# DUF4286 domain-containing protein (Psychroflexus): the surface under an antibody Fv

## The covered surface

The binder covered a mixed patch of the target: one face of a lysine-rich helix, the exposed parts of neighbouring strands, and the loops between them. The target was the DUF4286 domain-containing protein from Psychroflexus, and the binder was an antibody Fv with a heavy chain (HC) and a light chain (LC). Structures and binding outcomes on this page were computed, not measured, so experiments could turn out differently.

Target sequence: MLIYNMTMNVDESIHLKWKQWLDESYIPSMLNTKKFSKALITQVMVNEEMGGITYSIQFTAPTESHLEAFQQVHKPKVESKFQQFKGKVVFFSSVLKVVSEH

Starting binder, the first parent sequence: VH: QVQLLESGGKLVKPGGSLRLSCAASGFTFGNYAMIWIRQAPGKGLEWISYISSDSDQIIYADSLMGRFTISRDNAKNSLYLQMNSLRTEDTAVYYCARFGSLEIPGGGFVDTIDHWGQGTLVTVSS VL: DIVMTQSPLSLPVTPGEPASISCRSSQSLVGRMGINYLEWYLQKPGQSPQLLIYLVSNRYSGVPDRFSGSGSGTDFTLKISRVEAEDAGVYYCMQSLELPETFGGGTKVEIK

Folding the sequences together gives this model.
Amino acid sequence: MLIYNMTMNVDESIHLKWKQWLDESYIPSMLNTKKFSKALITQVMVNEEMGGITYSIQFTAPTESHLEAFQQVHKPKVESKFQQFKGKVVFFSSVLKVVSEH
Amino acid sequence: QVQLLESGGKLVKPGGSLRLSCAASGFTFGNYAMIWIRQAPGKGLEWISYISSDSDQIIYADSLMGRFTISRDNAKNSLYLQMNSLRTEDTAVYYCARFGSLEIPGGGFVDTIDHWGQGTLVTVSS
Amino acid sequence: DIVMTQSPLSLPVTPGEPASISCRSSQSLVGRMGINYLEWYLQKPGQSPQLLIYLVSNRYSGVPDRFSGSGSGTDFTLKISRVEAEDAGVYYCMQSLELPETFGGGTKVEIK
Repeated sequence: MLIYNMTMNVDESIHLKWKQWLDESYIPSMLNTKKFSKALITQVMVNEEMGGITYSIQFTAPTESHLEAFQQVHKPKVESKFQQFKGKVVFFSSVLKVVSEH
Repeated sequence: QVQLLESGGKLVKPGGSLRLSCAASGFTFGNYAMIWIRQAPGKGLEWISYISSDSDQIIYADSLMGRFTISRDNAKNSLYLQMNSLRTEDTAVYYCARFGSLEIPGGGFVDTIDHWGQGTLVTVSS
Repeated sequence: DIVMTQSPLSLPVTPGEPASISCRSSQSLVGRMGINYLEWYLQKPGQSPQLLIYLVSNRYSGVPDRFSGSGSGTDFTLKISRVEAEDAGVYYCMQSLELPETFGGGTKVEIK
């Protein structure tokens, strides 16, 4: 089981518009790929020196094949939607393997 | 490989209309935002219009004054530019281009124009 | 719209010599996290433009390491350490901070 983590640093000036887009467009688009079983949205509570608001959005992929299919087939389309936030949102992705839960 | 092929450029009279097409191949067209850019003879590049992958965001350069309409048909892998009320200053080579996401160090991503078509010449003259 | 200004307009260069092209913006290109949103394109004779450098200093795939970019804020530079015949063409800077993206007027590099 893998987690596709998307970290987004969001300019305060567009935070409300970005959050609405996240909830109404981005998250549904990611889940509708059928490559992720759930999404967890968290806010990083540490203020960054450069400002903005940082979120971690974690998508659970049941298998490596699901994540590979997402990256090959769906990722460019979903990411194309970031153009409306150009210069005001920066994002970073990482792939995490679930090692254990207690 | 990514290929973009513009067509429909020709000689038209001022006040006329013309529709440009851009045929895409070598990538999943419906996954990418697209852009029209023009270049007047011997001049630089001018941004014209942008359309998102699902057409839910469309932006025009202010200089067009509502005369041009961008559209796309993802089932046909095609981008269009409808040009109305043409003027001599609209004479240019028109390029379609793809707006791609590029990786940067640290796992971040940025978007920019990464592929251009060959261009199609529109001449507006009486 | 952000106005982009390039200099020089024309740059004749002897093969093997360095070249330097300047680009200035009417406002800062610094966005979130201190990123400067500037690209460089090359339009070879008879061809469409091609991406060379994105975000000031990152070479696009297949671009030789003789090309380098630098700068920040409103002042940016493209350098070619040793110009080759295939480097002839018009170089454009472009701001990618906001839509509409805007281009510099171009710098024509000619091989003497």

Residues are numbered sequentially along each chain, not by an antibody scheme. In the starting model, HC lay along the target's helix, where HC D54 formed salt bridges with K77 and K81, and HC Y50 packed on Q83. CDR-H3 ran beside strand residue F91, where HC F109 paired backbone to backbone. LC covered N9, D11 and the G87 to V90 stretch, with LC E101 in a salt bridge with K86.

## CDR-L1 at N9, D11 and G87

The first variant combined HC G30S, HC G108S and LC R32Y. HC G30 lay lightly against K77, and HC G108 against F91 and F92. LC R32 was far busier: it formed a salt bridge with D11, H-bonded N9 and the backbone of M50 and G51, packed on K88 and V90, and paired with G87 through its backbone. Predicted binding was far weaker, and the parent sequence stayed in place. The model gave no reliable placement, so new contacts cannot be described. Loss of the positive charge facing D11 is a possible reason, but three mutations came together.

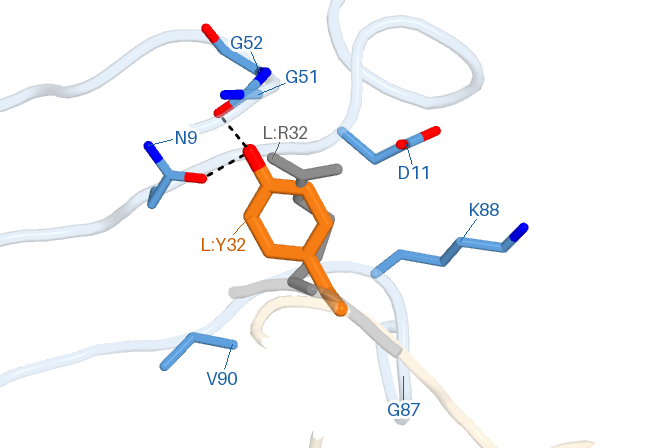
LC R32Y, with the old side chain in gray, the new one in orange and the target's residues, including N9, D11, G87 and K88, in blue. Here and below, any dashes link polar atoms that lie close in one sampled model; the text goes by what most predictions agree on, which may be fewer bonds.

The second variant joined HC N31Q + HC G108D + LC R32K. HC N31 H-bonded the backbone of V73 and packed on P76 and K77; the glycine and arginine had the contacts already described. Predicted binding was again far weaker than the parent's, which was kept. No trustworthy pose came out. Lysine kept the positive charge at LC 32, so charge alone was evidently not enough to rescue this combination, and the share of each mutation is unknown.

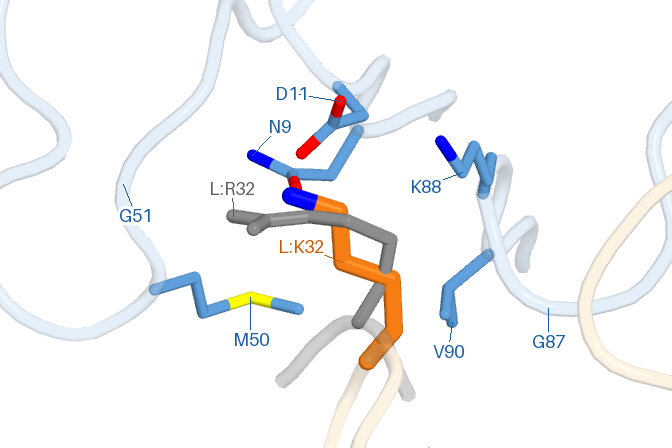
LC R32K beside the target's N9, D11, M50, G51 and K88.

LC R32Y was then made by itself, exchanging the charged arginine at D11 for a neutral aromatic ring. Predicted binding was far weaker, and the parent sequence was unchanged. The interface could not be modelled with confidence. Here the loss belongs to this one mutation, and the missing salt bridge with D11 is the likeliest reason.

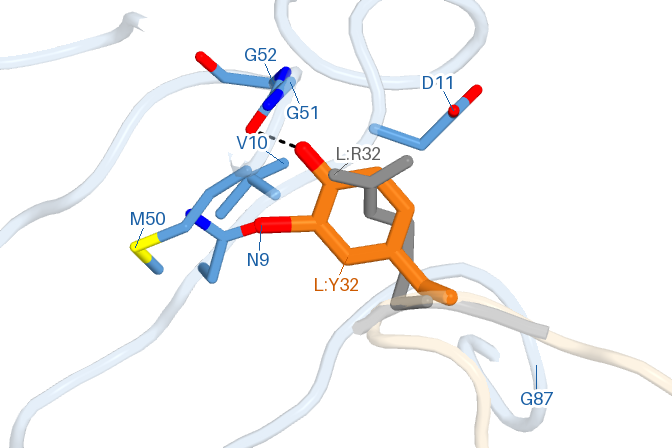
LC R32Y as a single mutation, near the target's N9, V10, D11, G51 and G87.

## CDR-H3 beside F91 to S93, and CDR-H2 at Q84

HC G107A added a single methyl group in CDR-H3, where the glycine lay lightly against F91, F92 and S93. Predicted binding was weaker, so the alanine was not carried forward. Without a dependable pose the cause stays open, though the small size of glycine may matter this close to the strand.

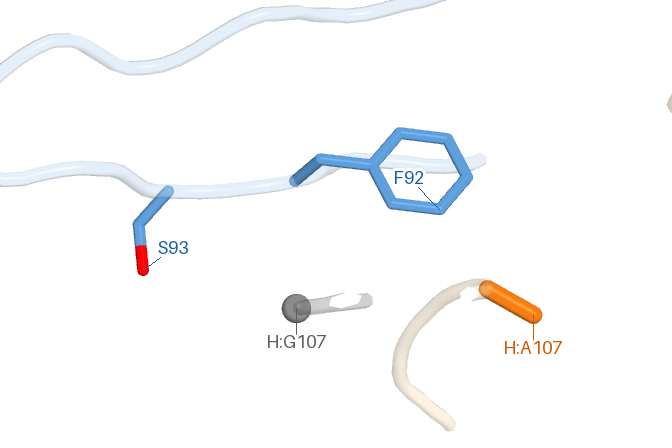
HC G107A laid onto the parent's pose, beside the target's F92 and S93.

HC Q57F replaced a polar CDR-H2 side chain that packed on Q84 with a large aromatic one. Predicted binding was essentially unchanged, and the parent was retained. F57 still packed on Q84. Elsewhere, LC gained contacts at G87, K88 and K86, while HC lost packing on P76 and Q83 and the salt bridge from HC D54 to K77. These gains and losses may have offset each other.

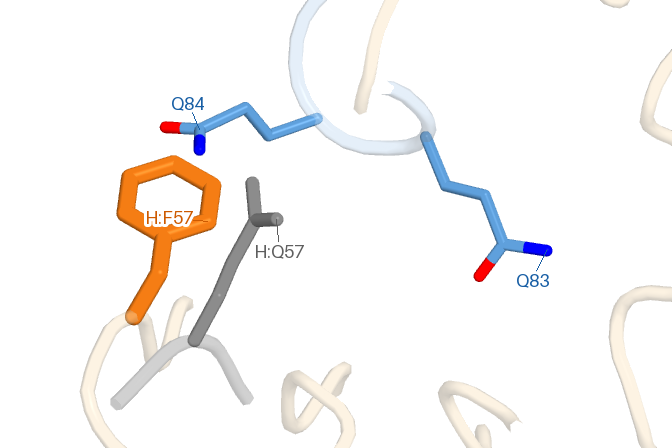
HC Q57F near the target's Q83 and Q84.

## Both chains around K86 to F92

The next variant carried HC F99D + LC G31A + LC M33E. HC F99 packed on Q83, LC G31 lay lightly against G87, and LC M33 packed on N9, V90 and F92. Predicted binding was far weaker, leaving the parent sequence as it was. No pose could be relied on. Placing a charged glutamate against V90 and F92 is an unfavourable exchange in general, but the three effects cannot be separated.

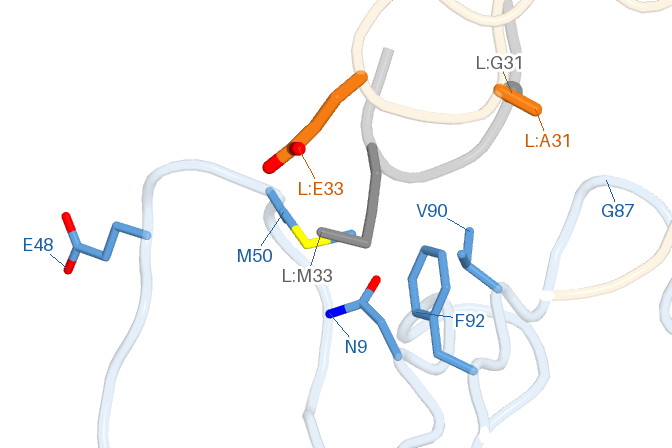
LC M33E and LC G31A, with the target's N9, G87, V90 and F92 among the residues drawn.

HC Y32W + LC R32Q + LC L97Q came next. HC Y32 packed on P76, LC L97 packed on G87, and LC R32 held its network around D11. Predicted binding was far weaker, and none of the three was kept. The model again offered no firm placement. Glutamine is polar but uncharged, so it could not replace the salt bridge with D11; how much the other two mutations contributed is unknown.

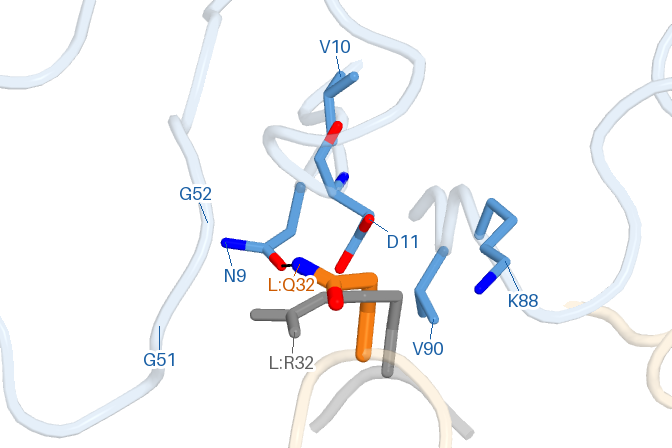
LC R32Q near the target's N9, D11, G51, K88 and V90.

Another variant combined HC G108S + HC D111L + LC R32Y. HC G108 had only light contact with F91 and F92, LC R32 held D11 and its neighbours, and HC D111 H-bonded K86 through its own backbone. Predicted binding was stronger, and this variant became the parent sequence.

S108 H-bonded the backbone of F91 and packed on F92. L111 packed on E79, S80, F82 and Q83 while keeping its backbone H-bond to K86. Y32 lost the salt bridge but H-bonded N9 and the backbone of G51 and G52, and packed on N9, V10, D11, K88 and V90. The added leucine packing may have helped offset the lost charge pair. No single mutation can take the credit, since LC R32Y alone had been far weaker in prediction.

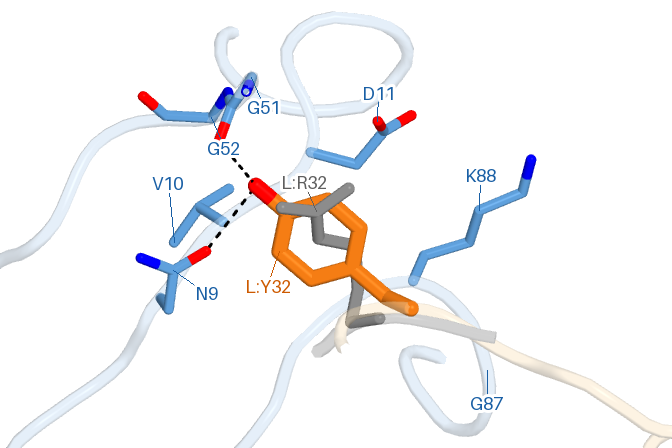
LC R32Y in the variant that also carried HC G108S and HC D111L, near the target's N9, V10, D11, G51 and K88.

## The HC side: E79, F91, V73 and Q83

HC S101Y put a large aromatic side chain where a small serine both H-bonded and packed on E79. Predicted binding was far weaker, so the serine remained. The variant had no reliable pose. Tyrosine also carries a hydroxyl, which makes its bulk the more likely problem.

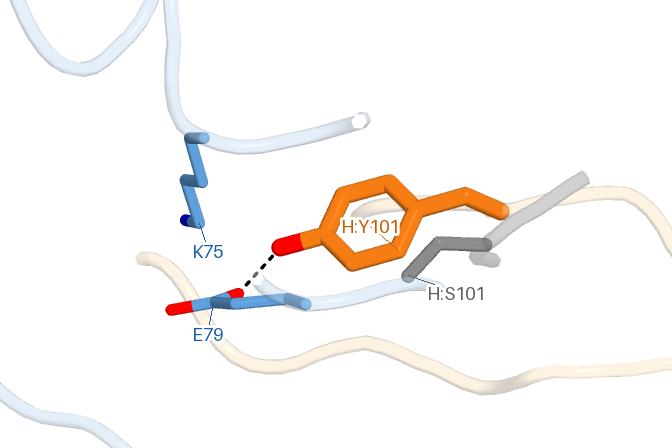
HC S101Y near the target's K75 and E79.

The following variant held HC G30W + HC S108V + LC S96E. HC G30 lay lightly against K77, HC S108 H-bonded the backbone of F91 and packed on F92, and LC S96 H-bonded K86 through its backbone. Predicted binding was weaker, and the parent stood.

W30 made no more of K77 than the glycine had. V108 still packed on F92 but lost the H-bond to F91, as expected for a side chain without a polar group. E96 gained a salt bridge with K86, while HC D54 lost its own with K77. The set was weaker as a whole, and no one mutation can be singled out.

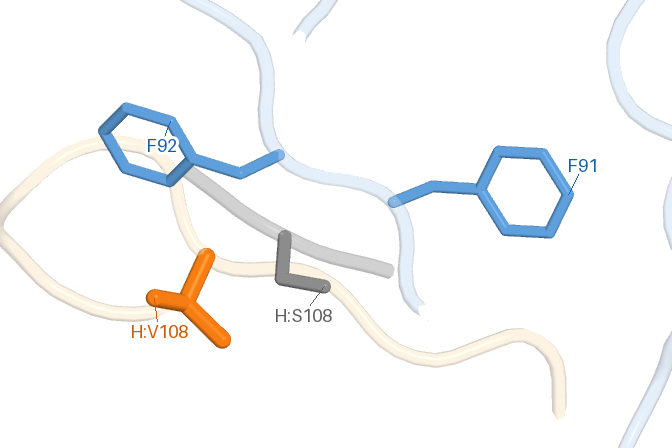
HC S108V beside the target's F91 and F92.

HC N31Q lengthened a side chain that H-bonded the backbone of V73 and packed on K77. Predicted binding was weaker, and asparagine was kept. Q31 retained the V73 H-bond, packed on V73, P76 and K77, and added backbone pairing with K77; HC L111 lost its packing on E79. The contacts do not account for the drop, though a longer, more flexible side chain may cost more to hold in place.

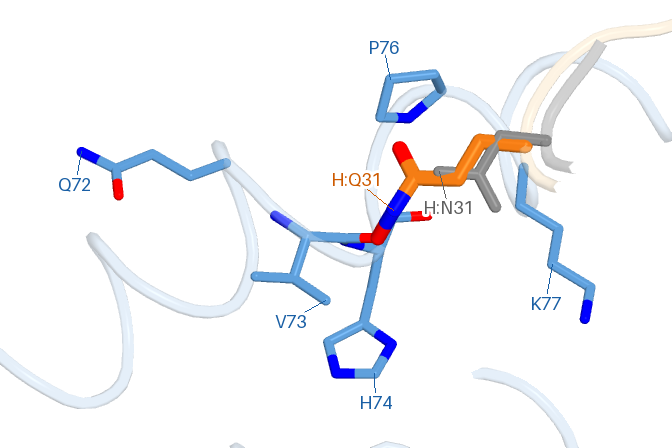
HC N31Q near the target's V73, P76 and K77.

HC F99E exchanged an aromatic side chain for an acidic one at a CDR-H3 position in light contact with Q83 and K86. Predicted binding was stronger, and E99 was carried forward into the new parent. Its own contacts remained light, while LC L99 gained packing on Q83. A negative charge near K86 is plausibly favourable, although no salt bridge was modelled.

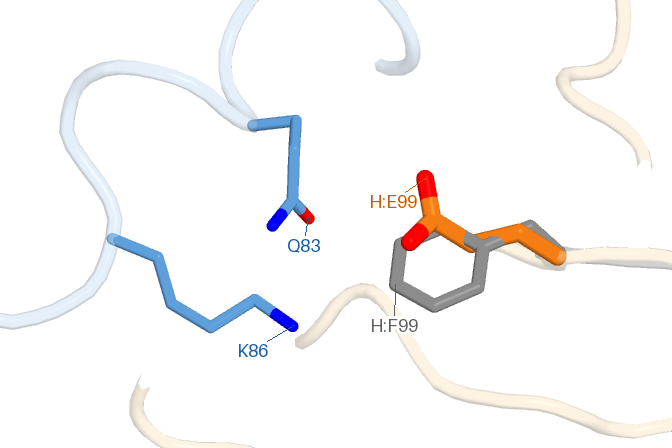
HC F99E near the target's Q83 and K86.

## V90, F91, K77 and P76

LC M33G removed a whole side chain, one that packed on V90. Predicted binding was stronger, and G33 joined the parent sequence. The glycine only brushed V90, and LC Y32 lost its H-bond to the backbone of G52. Fewer contacts with a better prediction is a result the model's contacts do not explain.

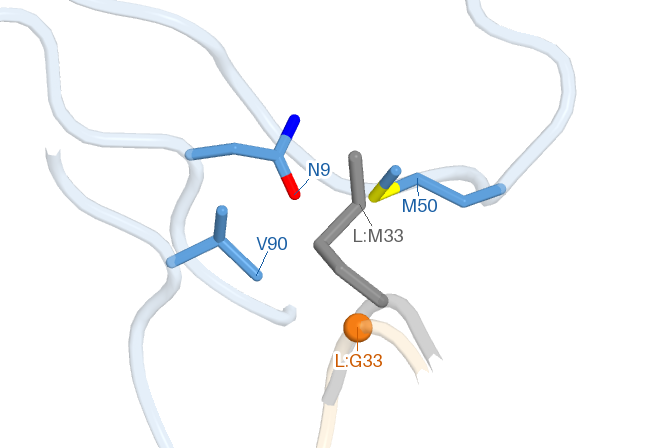
LC M33G near the target's N9, M50 and V90.

HC S108T added a methyl group to a side chain that H-bonded the backbone of F91 and packed on F91 and F92. Predicted binding was weaker, and serine stayed. T108 kept the H-bond and the packing on F92 but lost the packing on F91, so the extra bulk may fit less well here.

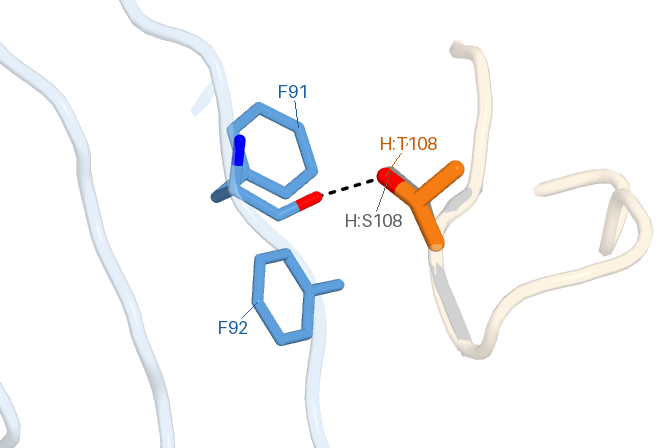
HC S108T beside the target's F91 and F92.

HC G30S placed a small polar side chain at a CDR-H1 position that lay lightly against K77. Predicted binding was about the same, and glycine was retained. S30 touched K77 no more than before, and the neighbouring HC N31 gained packing on P76. A position with so little contact would be expected to matter little.

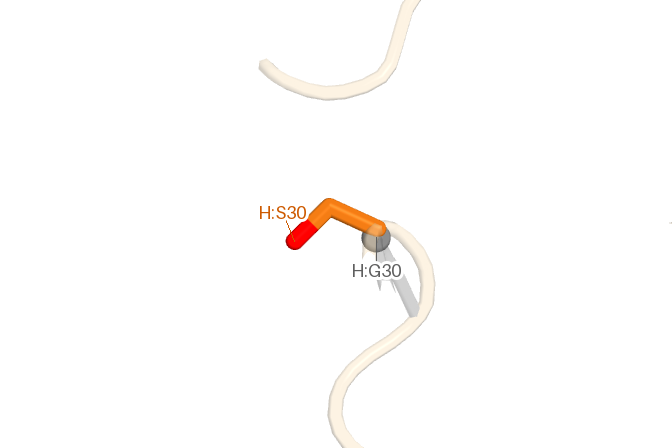
HC G30S, with no target residue close enough to be drawn.

HC Y32F removed only the hydroxyl from a ring that packed on P76. Predicted binding did not change appreciably, and the parent kept its tyrosine. F32 packed on P76 in the same way, which suggests that the ring matters here more than the hydroxyl.

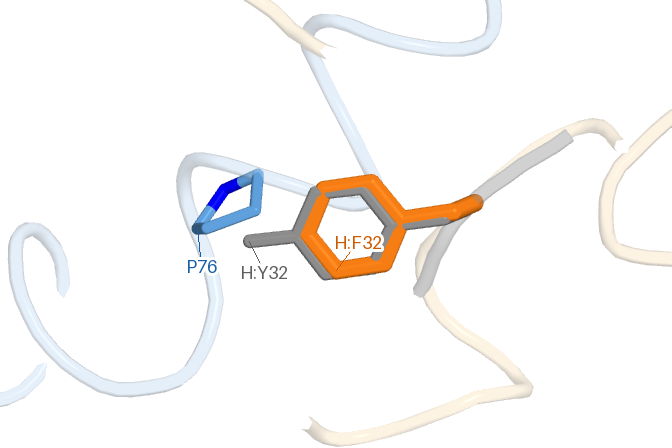
HC Y32F beside the target's P76.

## E79 and G87

HC S101F replaced the serine that H-bonded and packed on E79 with a large nonpolar ring. Predicted binding was far weaker, and serine was kept. F101 still packed on E79 but had lost the H-bond. HC F109 and HC L111 also lost packing on E79, and HC G107 lost a backbone H-bond to S93; LC Y32 regained its H-bond to the backbone of G52. A bulky, nonpolar group probably suits this spot beside a charged residue poorly.

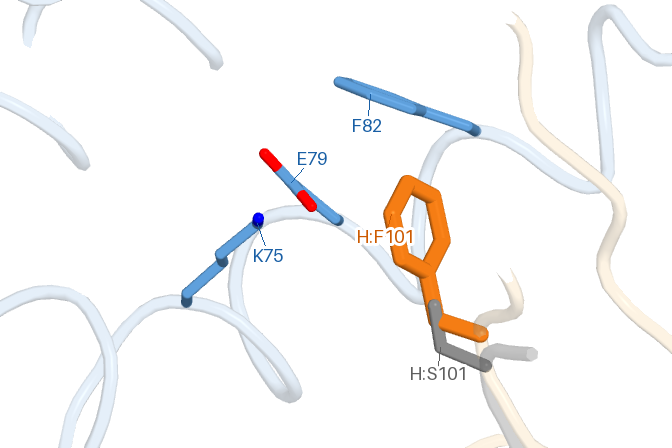
HC S101F near the target's K75, E79 and F82.

LC L97W enlarged a CDR-L3 side chain that had slight contact with K86 and G87. Predicted binding was weaker, and leucine remained. W97 had the same slight contact, and LC Y32 gained an H-bond to the backbone of G52. The contacts leave the loss unexplained.

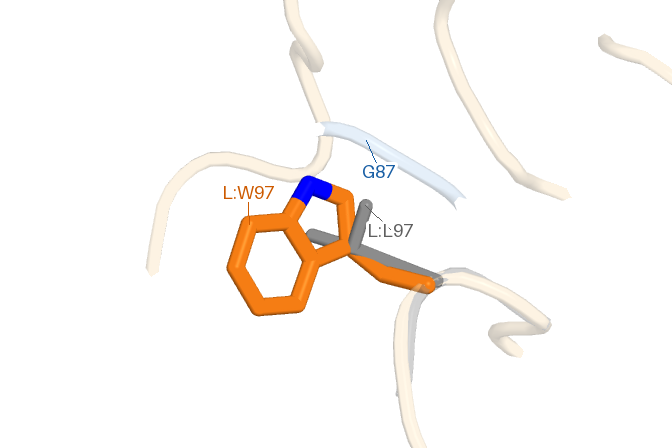
LC L97W beside the target's G87.

## The best design and what this target wants

The best design was the parent that emerged from LC M33G. It carried HC F99E, G108S and D111L with LC R32Y and M33G, and its predicted binding was far stronger than that of the starting binder.

Best design: VH: QVQLLESGGKLVKPGGSLRLSCAASGFTFGNYAMIWIRQAPGKGLEWISYISSDSDQIIYADSLMGRFTISRDNAKNSLYLQMNSLRTEDTAVYYCAREGSLEIPGGSFVLTIDHWGQGTLVTVSS VL: DIVMTQSPLSLPVTPGEPASISCRSSQSLVGYGGINYLEWYLQKPGQSPQLLIYLVSNRYSGVPDRFSGSGSGTDFTLKISRVEAEDAGVYYCMQSLELPETFGGGTKVEIK

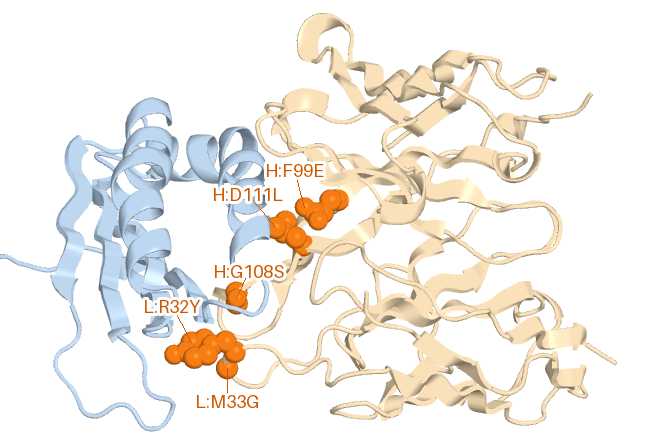
The whole final complex, with the target in pale blue, the binder in pale orange, and the side chains that differ from the start as orange spheres.

Along the helix, the predictions favored a small polar serine at HC 101, facing E79; both aromatic replacements were far weaker. They favored asparagine over glutamine at HC 31, by V73 and K77. An aromatic ring at HC 32 suited P76, with or without its hydroxyl. HC D54, with its salt bridges to K77 and K81, and LC E101, paired with K86, look like sensible charge matches for this lysine-rich surface, but neither was varied.

Beside F91 to S93, CDR-H3 was predicted to need small residues. Glycine was favored over alanine at HC 107, and serine over threonine at HC 108, where it could H-bond the backbone of F91. Leucine at HC 111 offered nonpolar packing on the helix, but it was never varied alone. Near K86, glutamate was favored over phenylalanine at HC 99.

LC 32 depended on its surroundings. Arginine matched D11 in the starting binder, where tyrosine alone was far weaker; tyrosine was favored only in the company of HC S108 and L111. Changes here are best judged together with CDR-H3. At LC 33 glycine was favored over methionine, for reasons the contacts do not show, and at LC 97 leucine was favored over tryptophan.

The predictions advise against bulk at HC 101, added methyl groups at HC 107 and 108, and exchanging LC R32 on its own. They also caution against counting contacts: HC N31Q gained some and was weaker, while LC M33G lost some and was stronger.